# Substitutions in a nanobody against a thioredoxin family protein

The target is a thioredoxin family protein from a Gemmatimonadota bacterium.

Target sequence: MKRAIELVYFEGCPHAIVARERVAEAMRSCGLQEEWTEWDLMDAKTPDWAKRFGSPTVLVDGEDVTGAGPGASAMACRADGAPSTSVIVKALVDW

Starting nanobody, with residues counted sequentially along the chain: QVQLVESGGGLVQPGRSLRLSCAASGYTISKYAMAWYRQAPGKQRELVASILVTGETMYADSVKGRFTISRDNGKNTVYLQMNSLKPEDTAVYYCNVVFYDYWGQGTQVTVSS

Here is the predicted structure of the unmutated complex.
């Protein structure tokens, strides 16, 4: 069974580019193809569930890799920035 | 078809060592992150150690300094060197390709006086 990797973002958030780079790096270190779903918070077609998150949020099997979960930072550029590569790797390897 | 065969378990006294092996077929292990898990009776399976494609390793706090994960790409085999074994290390040990749900039969490790 494959696990789902998703990036929630919007273009005006300076941390979004950093998050994308770190997701790619984490996936390379695990031997995974560098493929994930991206959800642009400014796109009207983005599902409502994704709009509960801020930018950037990295999800593995629907769970925020930082453990923060959806809520107060919805549709916002997160003050805590992009998750570190190490945090993403730990989520991918299921630590 | 990917097959993973764990071996090297046994009954040992506390403080002794064991080396587990995980032989893979149908898969080139150097291309993937690999991990060892263990499951004690009545408990959920837990991650013990992992080794990334880069060779970087990670360990559960309960085994740091005692266990070492390694791999031999020429033999397509992953190892877990378990030193200073304790009764709480008693479990069935499984290896797996990280992020994918492939499970072998496991190998039993029992640490008891």
């Amino acid at each position: 069974m494959k696990r789902a990797i998703e990036l929630v973002y919007f273009e005006g958030c300076p941390h979004a580019i950093v998050a994308r780079e770190r997701v790619a790096e984490a996936m390379r270190s695990c031997g995974l193809q560098e493929e994930w779903t991206e959800w642009d918070l400014m796109d009207a077609k983005t599902p409502d569930w994704a709009k509960r998150f801020g930018s950037p949020t990295v999800l593995v099997d629907g769970e925020d890799v930082t453990g923060a979960g959806p809520g107060a930072s919805a549709m916002a550029c997160r003050a805590d920035g992009a998750p570190s590569t190490s945090v993403i790797v730990k989520a991918l390897v299921d630590w | 078809q990917v097959q993973l065969v764990e071996s090297g378990g046994g009954l040992v006294q506390p403080g002794r060592s064991l080396r587990l092996s995980c032989a893979a077929s149908g898969y080139t292990i150097s291309k993937y992150a690999m991990a060892w898990y263990r499951q004690a009776p009545g408990k959920q399976r837990e991650l013990v150690a992992s080794i990334l494609v880069t060779g970087e390793t990670m360990y559960a706090d309960s085994v740091k300094g005692r266990f070492t994960i390694s791999r031999d790409n020429g033999k397509n085999t992953v190892y877990l060197q378990m030193n200073s074994l304790k009764p709480e290390d008693t479990a069935v040990y499984y290896c797996n390709v990280v992020f994918y749900d492939y499970w072998g039969q496991g190998t039993q490790v029992t640490v008891s006086s």

All structures and outcomes here come from computation, not from experiment.

## Trial 1: histidine in place of Ala33, asparagine in place of Thr54

If the binder undergoes both substitutions, histidine for Ala33 and asparagine for Thr54, its complex with the target is predicted to form far less readily. In the baseline, Ala33 in CDR1 makes a backbone-to-backbone hydrogen bond with the target's Cys30 and rests against it, while Thr54 in CDR2 sits against the target's Ser29. The variant's own contacts can't be modelled reliably. Histidine is larger and more polar than alanine, which may suit the spot by Cys30 poorly, but the two changes aren't separated.

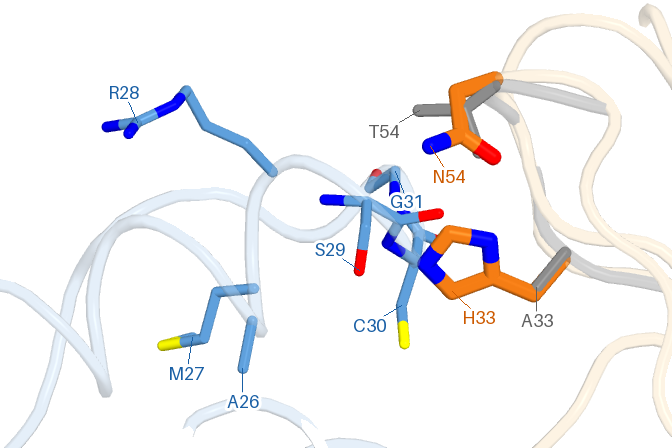
Histidine at 33 and asparagine at 54 (orange) over the old side chains (gray), laid onto the earlier design's pose, with target residues Ala26 to Gly31 in blue. Throughout, dashed lines are the polar contacts of just the one model drawn; the text goes by what most predictions agree on, which may be fewer bonds.

## Trial 2: tyrosine in place of Lys31, glutamate in place of Met58

For the binder carrying tyrosine at 31 and glutamate at 58, the association with the target is predicted to be disfavored relative to the baseline. Lys31, in CDR1, only grazes the target's Gly31. Met58, in CDR2, does more, lying against the target's Val89 and Trp95. The new side chains have no dependable placement. A likely reason for the loss is glutamate's negative charge, a poor match for those nonpolar neighbors, though tyrosine may contribute.

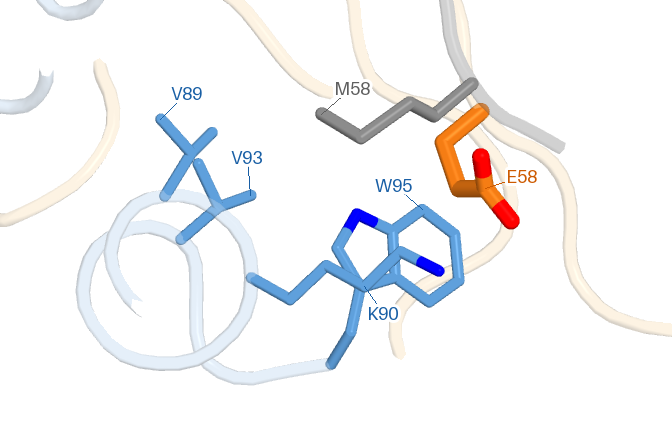
Glutamate in place of Met58, with the target's Val89, Lys90, Val93 and Trp95.

## Trial 3: phenylalanine in place of Met58, isoleucine in place of Tyr59

The affinity of the variant with phenylalanine at 58 and isoleucine at 59 probably sinks below the baseline. Met58 again starts out against the target's Val89 and Trp95, and its neighbor Tyr59 makes only marginal contact with Trp95. Where the replacements settle is uncertain. Phenylalanine is nonpolar, like methionine, so polarity at 58 can't account for this result. The bulk of its rigid ring might, but the loss of Tyr59 is an equally open possibility.

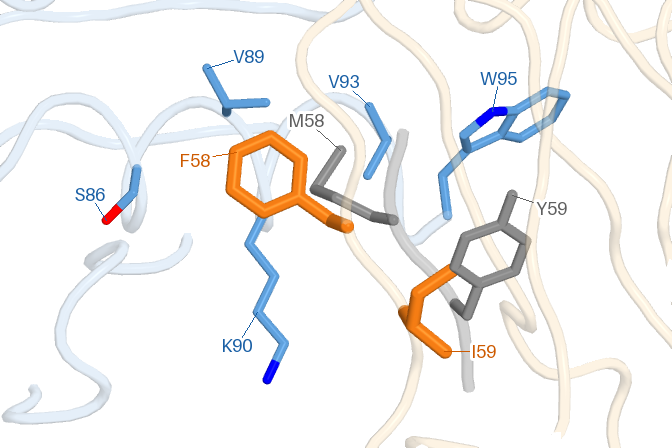
Phenylalanine in place of Met58 and isoleucine in place of Tyr59, with the target's Ser86, Val89, Lys90, Val93 and Trp95.

## Trial 4: leucine in place of Ala33, arginine in place of Tyr100

If the binder undergoes the exchange of Ala33 for leucine and Tyr100 for arginine, its complex with the target is expected to form less readily. Ala33 holds the target's Cys30 through its backbone bond and close packing. Tyr100, in CDR3, lies against the target's Lys2. No trustworthy contacts are available for the variant. Leucine is nonpolar but considerably larger than alanine, so crowding near Cys30 is one possible cause. The pair leaves arginine's share unknown.

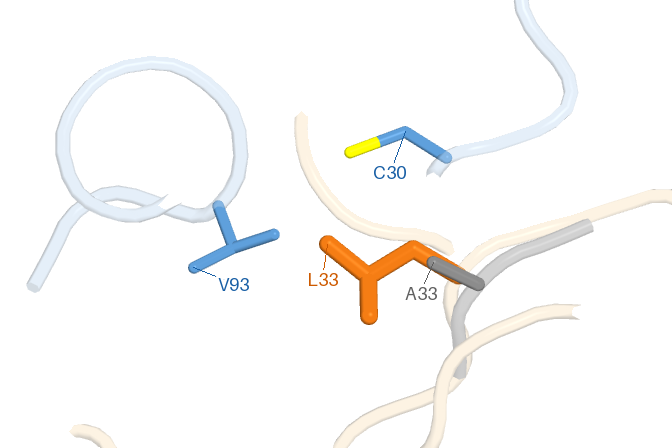
Leucine in place of Ala33, laid onto the earlier design's pose, with the target's Cys30 and Val93.

## Trial 5: isoleucine in place of Ser50, arginine in place of Tyr100

For the binder carrying isoleucine at 50 and arginine at 100, the association with the target is predicted to be favored over the baseline. Ser50, in CDR2, had a hydrogen bond to the target's Trp95. Isoleucine gives that up and packs against Val93 and Trp95 instead, a nonpolar match that plausibly helps. Arg100 finds no lasting contact, so Tyr100's hold on Lys2 is gone. Phe99 gains contact with Val93, while three contacts disappear: Ala33's backbone bond to Cys30, Val53's packing on Cys30 and Ala60's on Trp95. Both substitutions are carried forward, their separate effects unresolved.

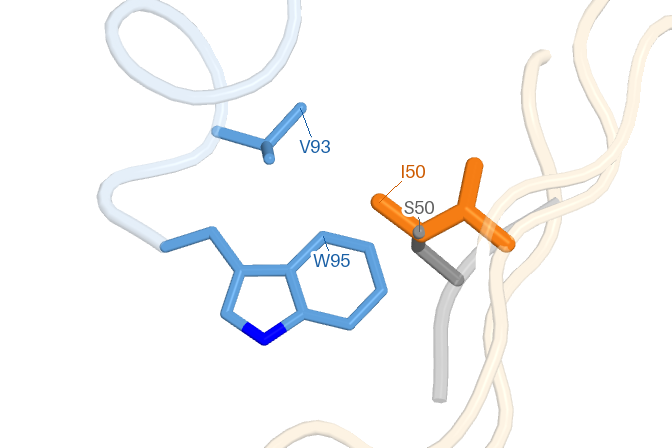
Isoleucine in place of Ser50, with the target's Val93 and Trp95.

## Trial 6: isoleucine in place of Leu52, histidine in place of Val98

The affinity of the variant with isoleucine at 52 and histidine at 98 probably sinks below the baseline. Leu52, in CDR2, touches the target's Ser29 and Val89; isoleucine keeps only Ser29. Val98, in CDR3, packs on the target's Val93. Histidine still does, and its side chain adds a hydrogen bond to Val93's backbone. Met58 trades contact with Lys90 for contact with Val93. The added bond evidently doesn't rescue the pair, perhaps because histidine is more polar than its nonpolar neighbor favors.

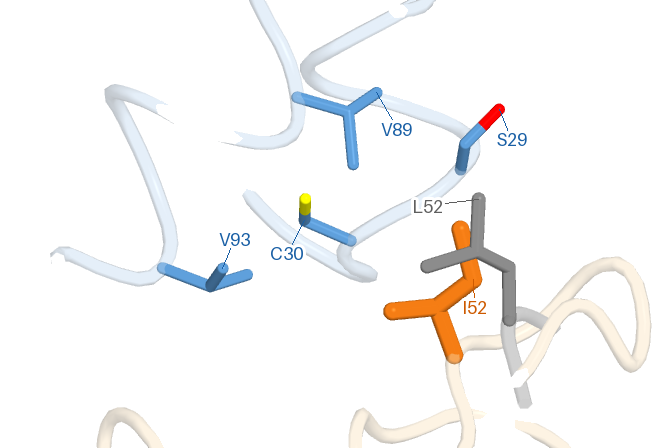
Isoleucine in place of Leu52, with the target's Ser29, Cys30, Val89 and Val93.

## Trial 7: valine in place of Ala33

If the binder undergoes the single substitution of valine for Ala33, its complex with the target is predicted to form more readily. By now Ala33 has only a faint contact with the target's Cys30, and valine packs firmly against it. Nearby, Val53 picks up the target's Gly31 and lets go of its packing on Ser29. Valine's modestly larger nonpolar side chain probably fills the space beside Cys30 better. Val33 joins the baseline, and since it was changed alone, the predicted gain belongs to it.

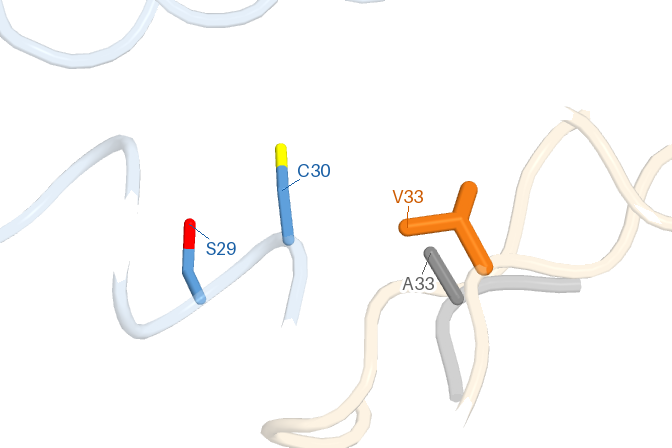
Valine in place of Ala33, with the target's Ser29 and Cys30.

## Trial 8: isoleucine in place of Leu52, threonine in place of Val53

For the binder carrying isoleucine at 52 and threonine at 53, the association with the target is predicted to be disfavored relative to the baseline. Ile52 keeps Val89 but swaps Ser29 for the target's Thr85 and Ser86. Val53 had a backbone-to-backbone bond with Ser29 and packing on Gly31; Thr53 merely skims Glu25 and Ser29. Val33 takes over a backbone bond with Ser29 and packs on Ser29 and Val89, but leaves Cys30. Ile50 loses Val93, and Thr54 loses Ser29. The likeliest reading is that this wider rearrangement costs more than it returns.

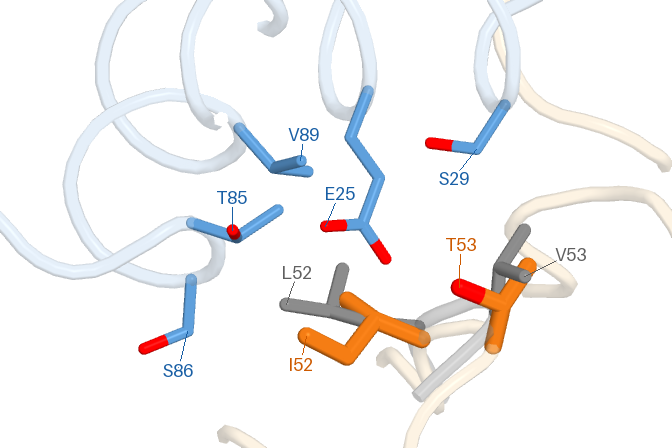
Isoleucine in place of Leu52 and threonine in place of Val53, the old binder laid onto the new pose, with the target's Glu25, Ser29, Thr85, Ser86 and Val89.

## Trial 9: glycine in place of Tyr32, glutamate in place of Arg100

The affinity of the variant with glycine at 32 and glutamate at 100 probably rises above the baseline. The contacts explain little of this. Neither Tyr32, in CDR1, nor its glycine replacement holds the target steadily. Arg100 had no lasting contact either, and Glu100 just reaches the target's Met1. Glutamate's negative charge may suit this end of the target, where the positively charged Lys2 and Arg3 follow Met1, but that is tentative. Both substitutions enter the baseline together.

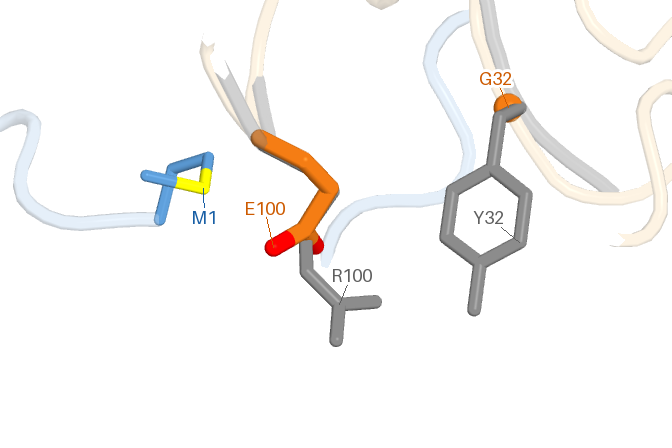
Glutamate in place of Arg100 and glycine in place of Tyr32, with the target's Met1.

## Trial 10: phenylalanine in place of Ile50, tyrosine in place of Phe99

If the binder undergoes the change to phenylalanine at 50 and tyrosine at 99, its complex with the target is expected to form far less readily. Phe50 keeps Ile50's contacts with the target's Val93 and Trp95. Phe99, in CDR3, packs on Cys30, Leu32, Leu92 and Val93. Tyr99 drops Val93 but gains a backbone-to-backbone bond with Met1 and a side-chain hydrogen bond to Leu92's backbone. Val98 also loses Val93. Tyrosine's polar hydroxyl may sit badly among these mostly nonpolar residues, though Phe50 could share the blame.

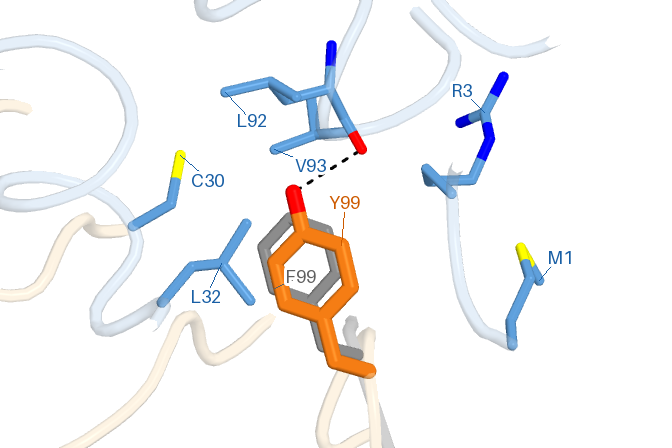
Tyrosine in place of Phe99, with the target's Met1, Arg3, Cys30, Leu32, Leu92 and Val93.

## Trial 11: methionine in place of Phe99

For the binder carrying methionine at 99, the association with the target is predicted to be strongly disfavored relative to the baseline. On contacts alone this is surprising. Met99 retains all four of Phe99's partners, Cys30, Leu32, Leu92 and Val93, and adds a backbone-to-backbone bond with the target's Met1. Val53 gains packing on Ser29 and Cys30. What methionine lacks is an aromatic ring, which may matter here, but the contacts don't show why.

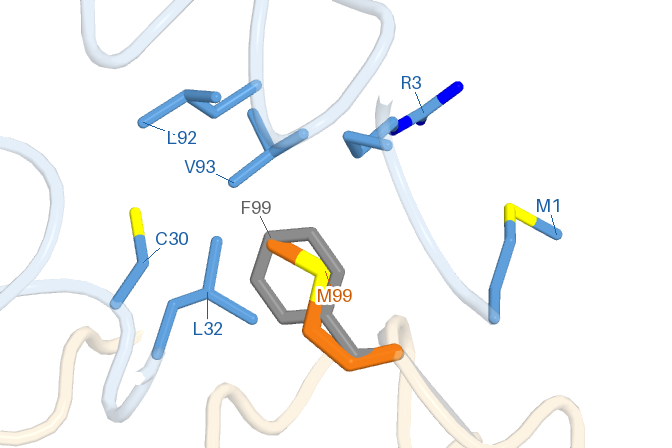
Methionine in place of Phe99, with the target's Met1, Arg3, Cys30, Leu32, Leu92 and Val93.

## Trial 12: tryptophan in place of Leu52, arginine in place of Tyr59

The affinity of the variant with tryptophan at 52 and arginine at 59 probably sinks far below the baseline. Leu52 packs on the target's Ser29 and Val89, and Tyr59 lightly touches Trp95. The replacements can't be placed with confidence. Tryptophan is much bulkier than leucine and may not fit in its place, although arginine's part can't be ruled out.

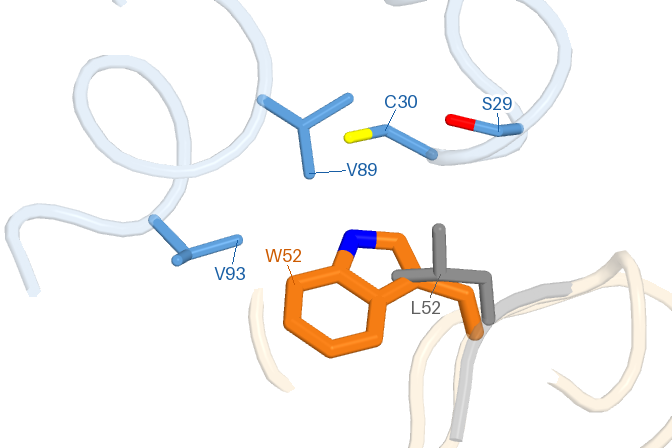
Tryptophan in place of Leu52, with the target's Ser29, Cys30, Val89 and Val93.

## Trial 13: threonine in place of Val53

If the binder undergoes the lone substitution of threonine for Val53, its complex with the target is predicted to form about as readily. Thr53 keeps the backbone-to-backbone bond with the target's Ser29, and its side chain adds hydrogen bonds to the backbone of Arg28 and Ser29. It packs on Ser29 instead of Gly31, and Met58 gains Ser86. The new polar contacts may simply offset the loss of valine's nonpolar surface. The baseline keeps Val53.

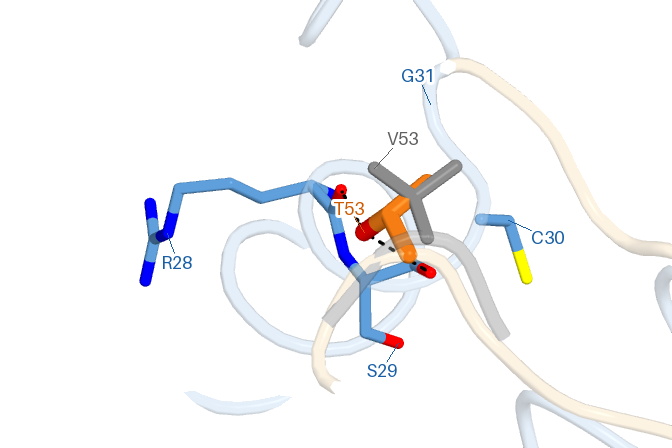
Threonine in place of Val53, with the target's Arg28, Ser29, Cys30 and Gly31.

## Trial 14: glutamate in place of Val33, asparagine in place of Leu52

For the binder carrying glutamate at 33 and asparagine at 52, the association with the target is predicted to be heavily disfavored relative to the baseline. Val33 packs on the target's Cys30, and Leu52 on Ser29 and Val89. The variant's contacts remain unclear. Both changes replace a nonpolar side chain with a charged or polar one, which probably suits neither place, but their shares can't be told apart.

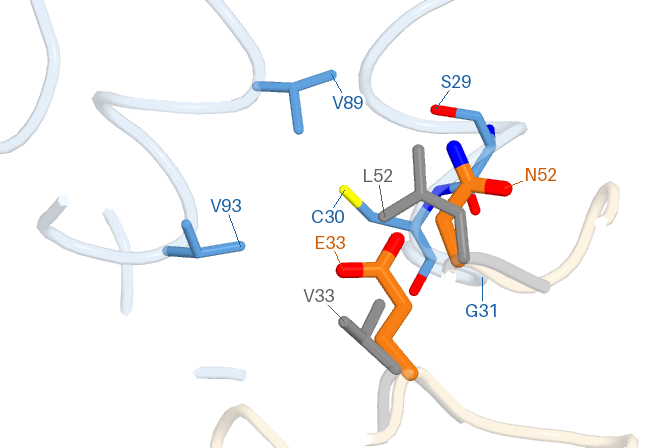
Glutamate in place of Val33 and asparagine in place of Leu52, laid onto the earlier design's pose, with the target's Ser29, Cys30, Gly31, Val89 and Val93.

## Trial 15: glycine in place of Val98, methionine in place of Phe99

The affinity of the variant with glycine at 98 and methionine at 99 probably sinks far below the baseline. Gly98 has no side chain to replace Val98's packing on the target's Val93. Met99 holds Leu32 and Val93 but loses Cys30 and Leu92. Ile50 also leaves Val93, while Val53 gains Ser29 and Cys30. Methionine at 99 alone already carries a large predicted penalty, so glycine's own effect stays hidden.

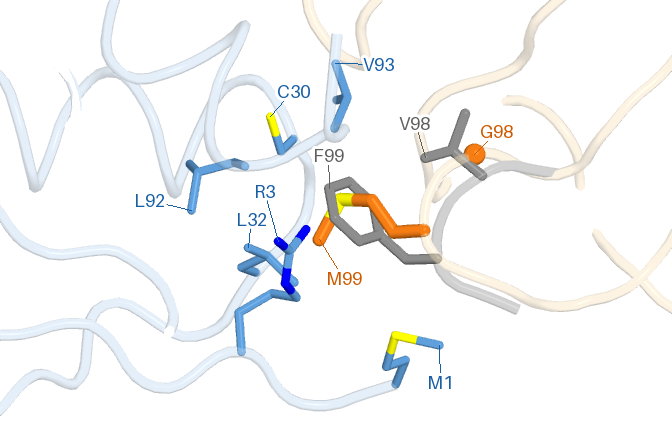
Methionine in place of Phe99 and glycine in place of Val98, with the target's Met1, Arg3, Cys30, Leu32, Leu92 and Val93.

## Trial 16: tryptophan in place of Phe99, leucine in place of Glu100

If the binder undergoes the switch to tryptophan at 99 and leucine at 100, its complex with the target is expected to form less readily. Trp99 stays on the target's Leu92 and Val93 but loses Cys30 and Leu32. Leu100 has no steady contact, where Glu100 had a slight one with Met1. Tryptophan is aromatic yet larger than phenylalanine, so size may be the problem, with leucine's effect unresolved.

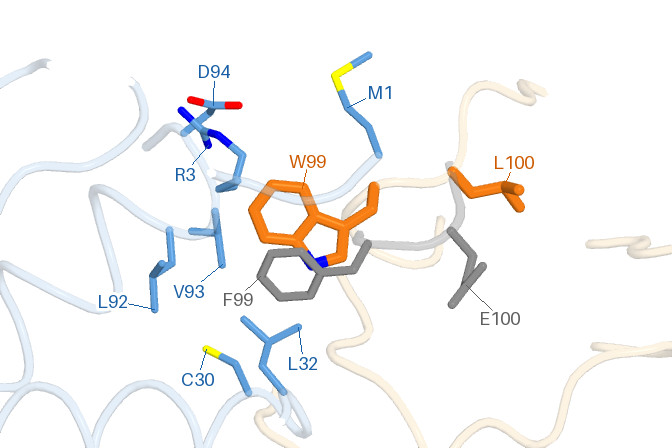
Tryptophan in place of Phe99 and leucine in place of Glu100, with the target's Met1, Arg3, Cys30, Leu32, Leu92, Val93 and Asp94.

## The final design

The overall best is the baseline set in trial 9. It carries glycine at 32, valine at 33, isoleucine at 50 and glutamate at 100, and its predicted affinity is far above that of the starting nanobody.

Final nanobody: QVQLVESGGGLVQPGRSLRLSCAASGYTISKGVMAWYRQAPGKQRELVAIILVTGETMYADSVKGRFTISRDNGKNTVYLQMNSLKPEDTAVYYCNVVFEDYWGQGTQVTVSS

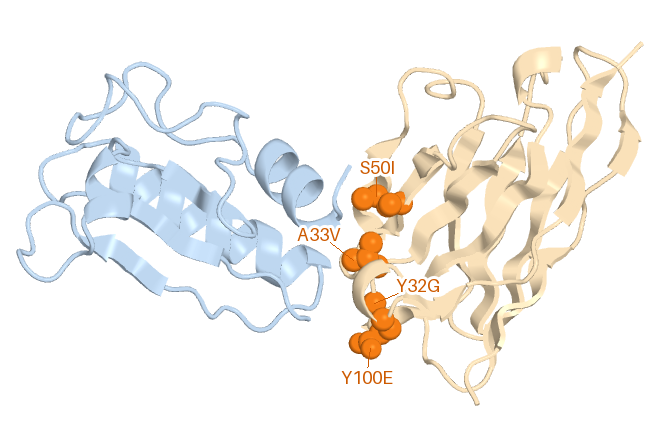
The whole final complex, with the target pale blue, the binder pale orange and the side chains that differ from the start as orange spheres.

## What this target wants from a binder

The predictions favor a mostly nonpolar binder surface against the target's Cys30, Leu32, Val89, Leu92, Val93 and Trp95. Position 33 wants a small nonpolar side chain beside Cys30. Valine is the clearest gain, while histidine, leucine and glutamate all appear in weaker variants, each alongside another change.

In CDR2, isoleucine at 50 suits Val93 and Trp95, though it arrived together with arginine at 100. Leucine at 52 and methionine at 58 are best kept: every variant that replaced either one fared worse, always in a pair. Position 53 tolerates valine or threonine, and its backbone bond to Ser29 is present with both.

In CDR3, phenylalanine at 99 is the residue to protect. Methionine alone is costly, and the variants with tyrosine or tryptophan also lose ground. Valine at 98 is a sensible match for Val93, although neither histidine nor glycine was tested there alone. Glutamate at 100 and glycine at 32 are favored only as a pair, with little in the contacts to explain them.

The main things to avoid are charged or strongly polar side chains at 33, 52 and 58, and extra bulk at 33, 52 and 99. A new hydrogen bond is no guarantee of improvement, as the histidine at 98 and the tyrosine at 99 suggest.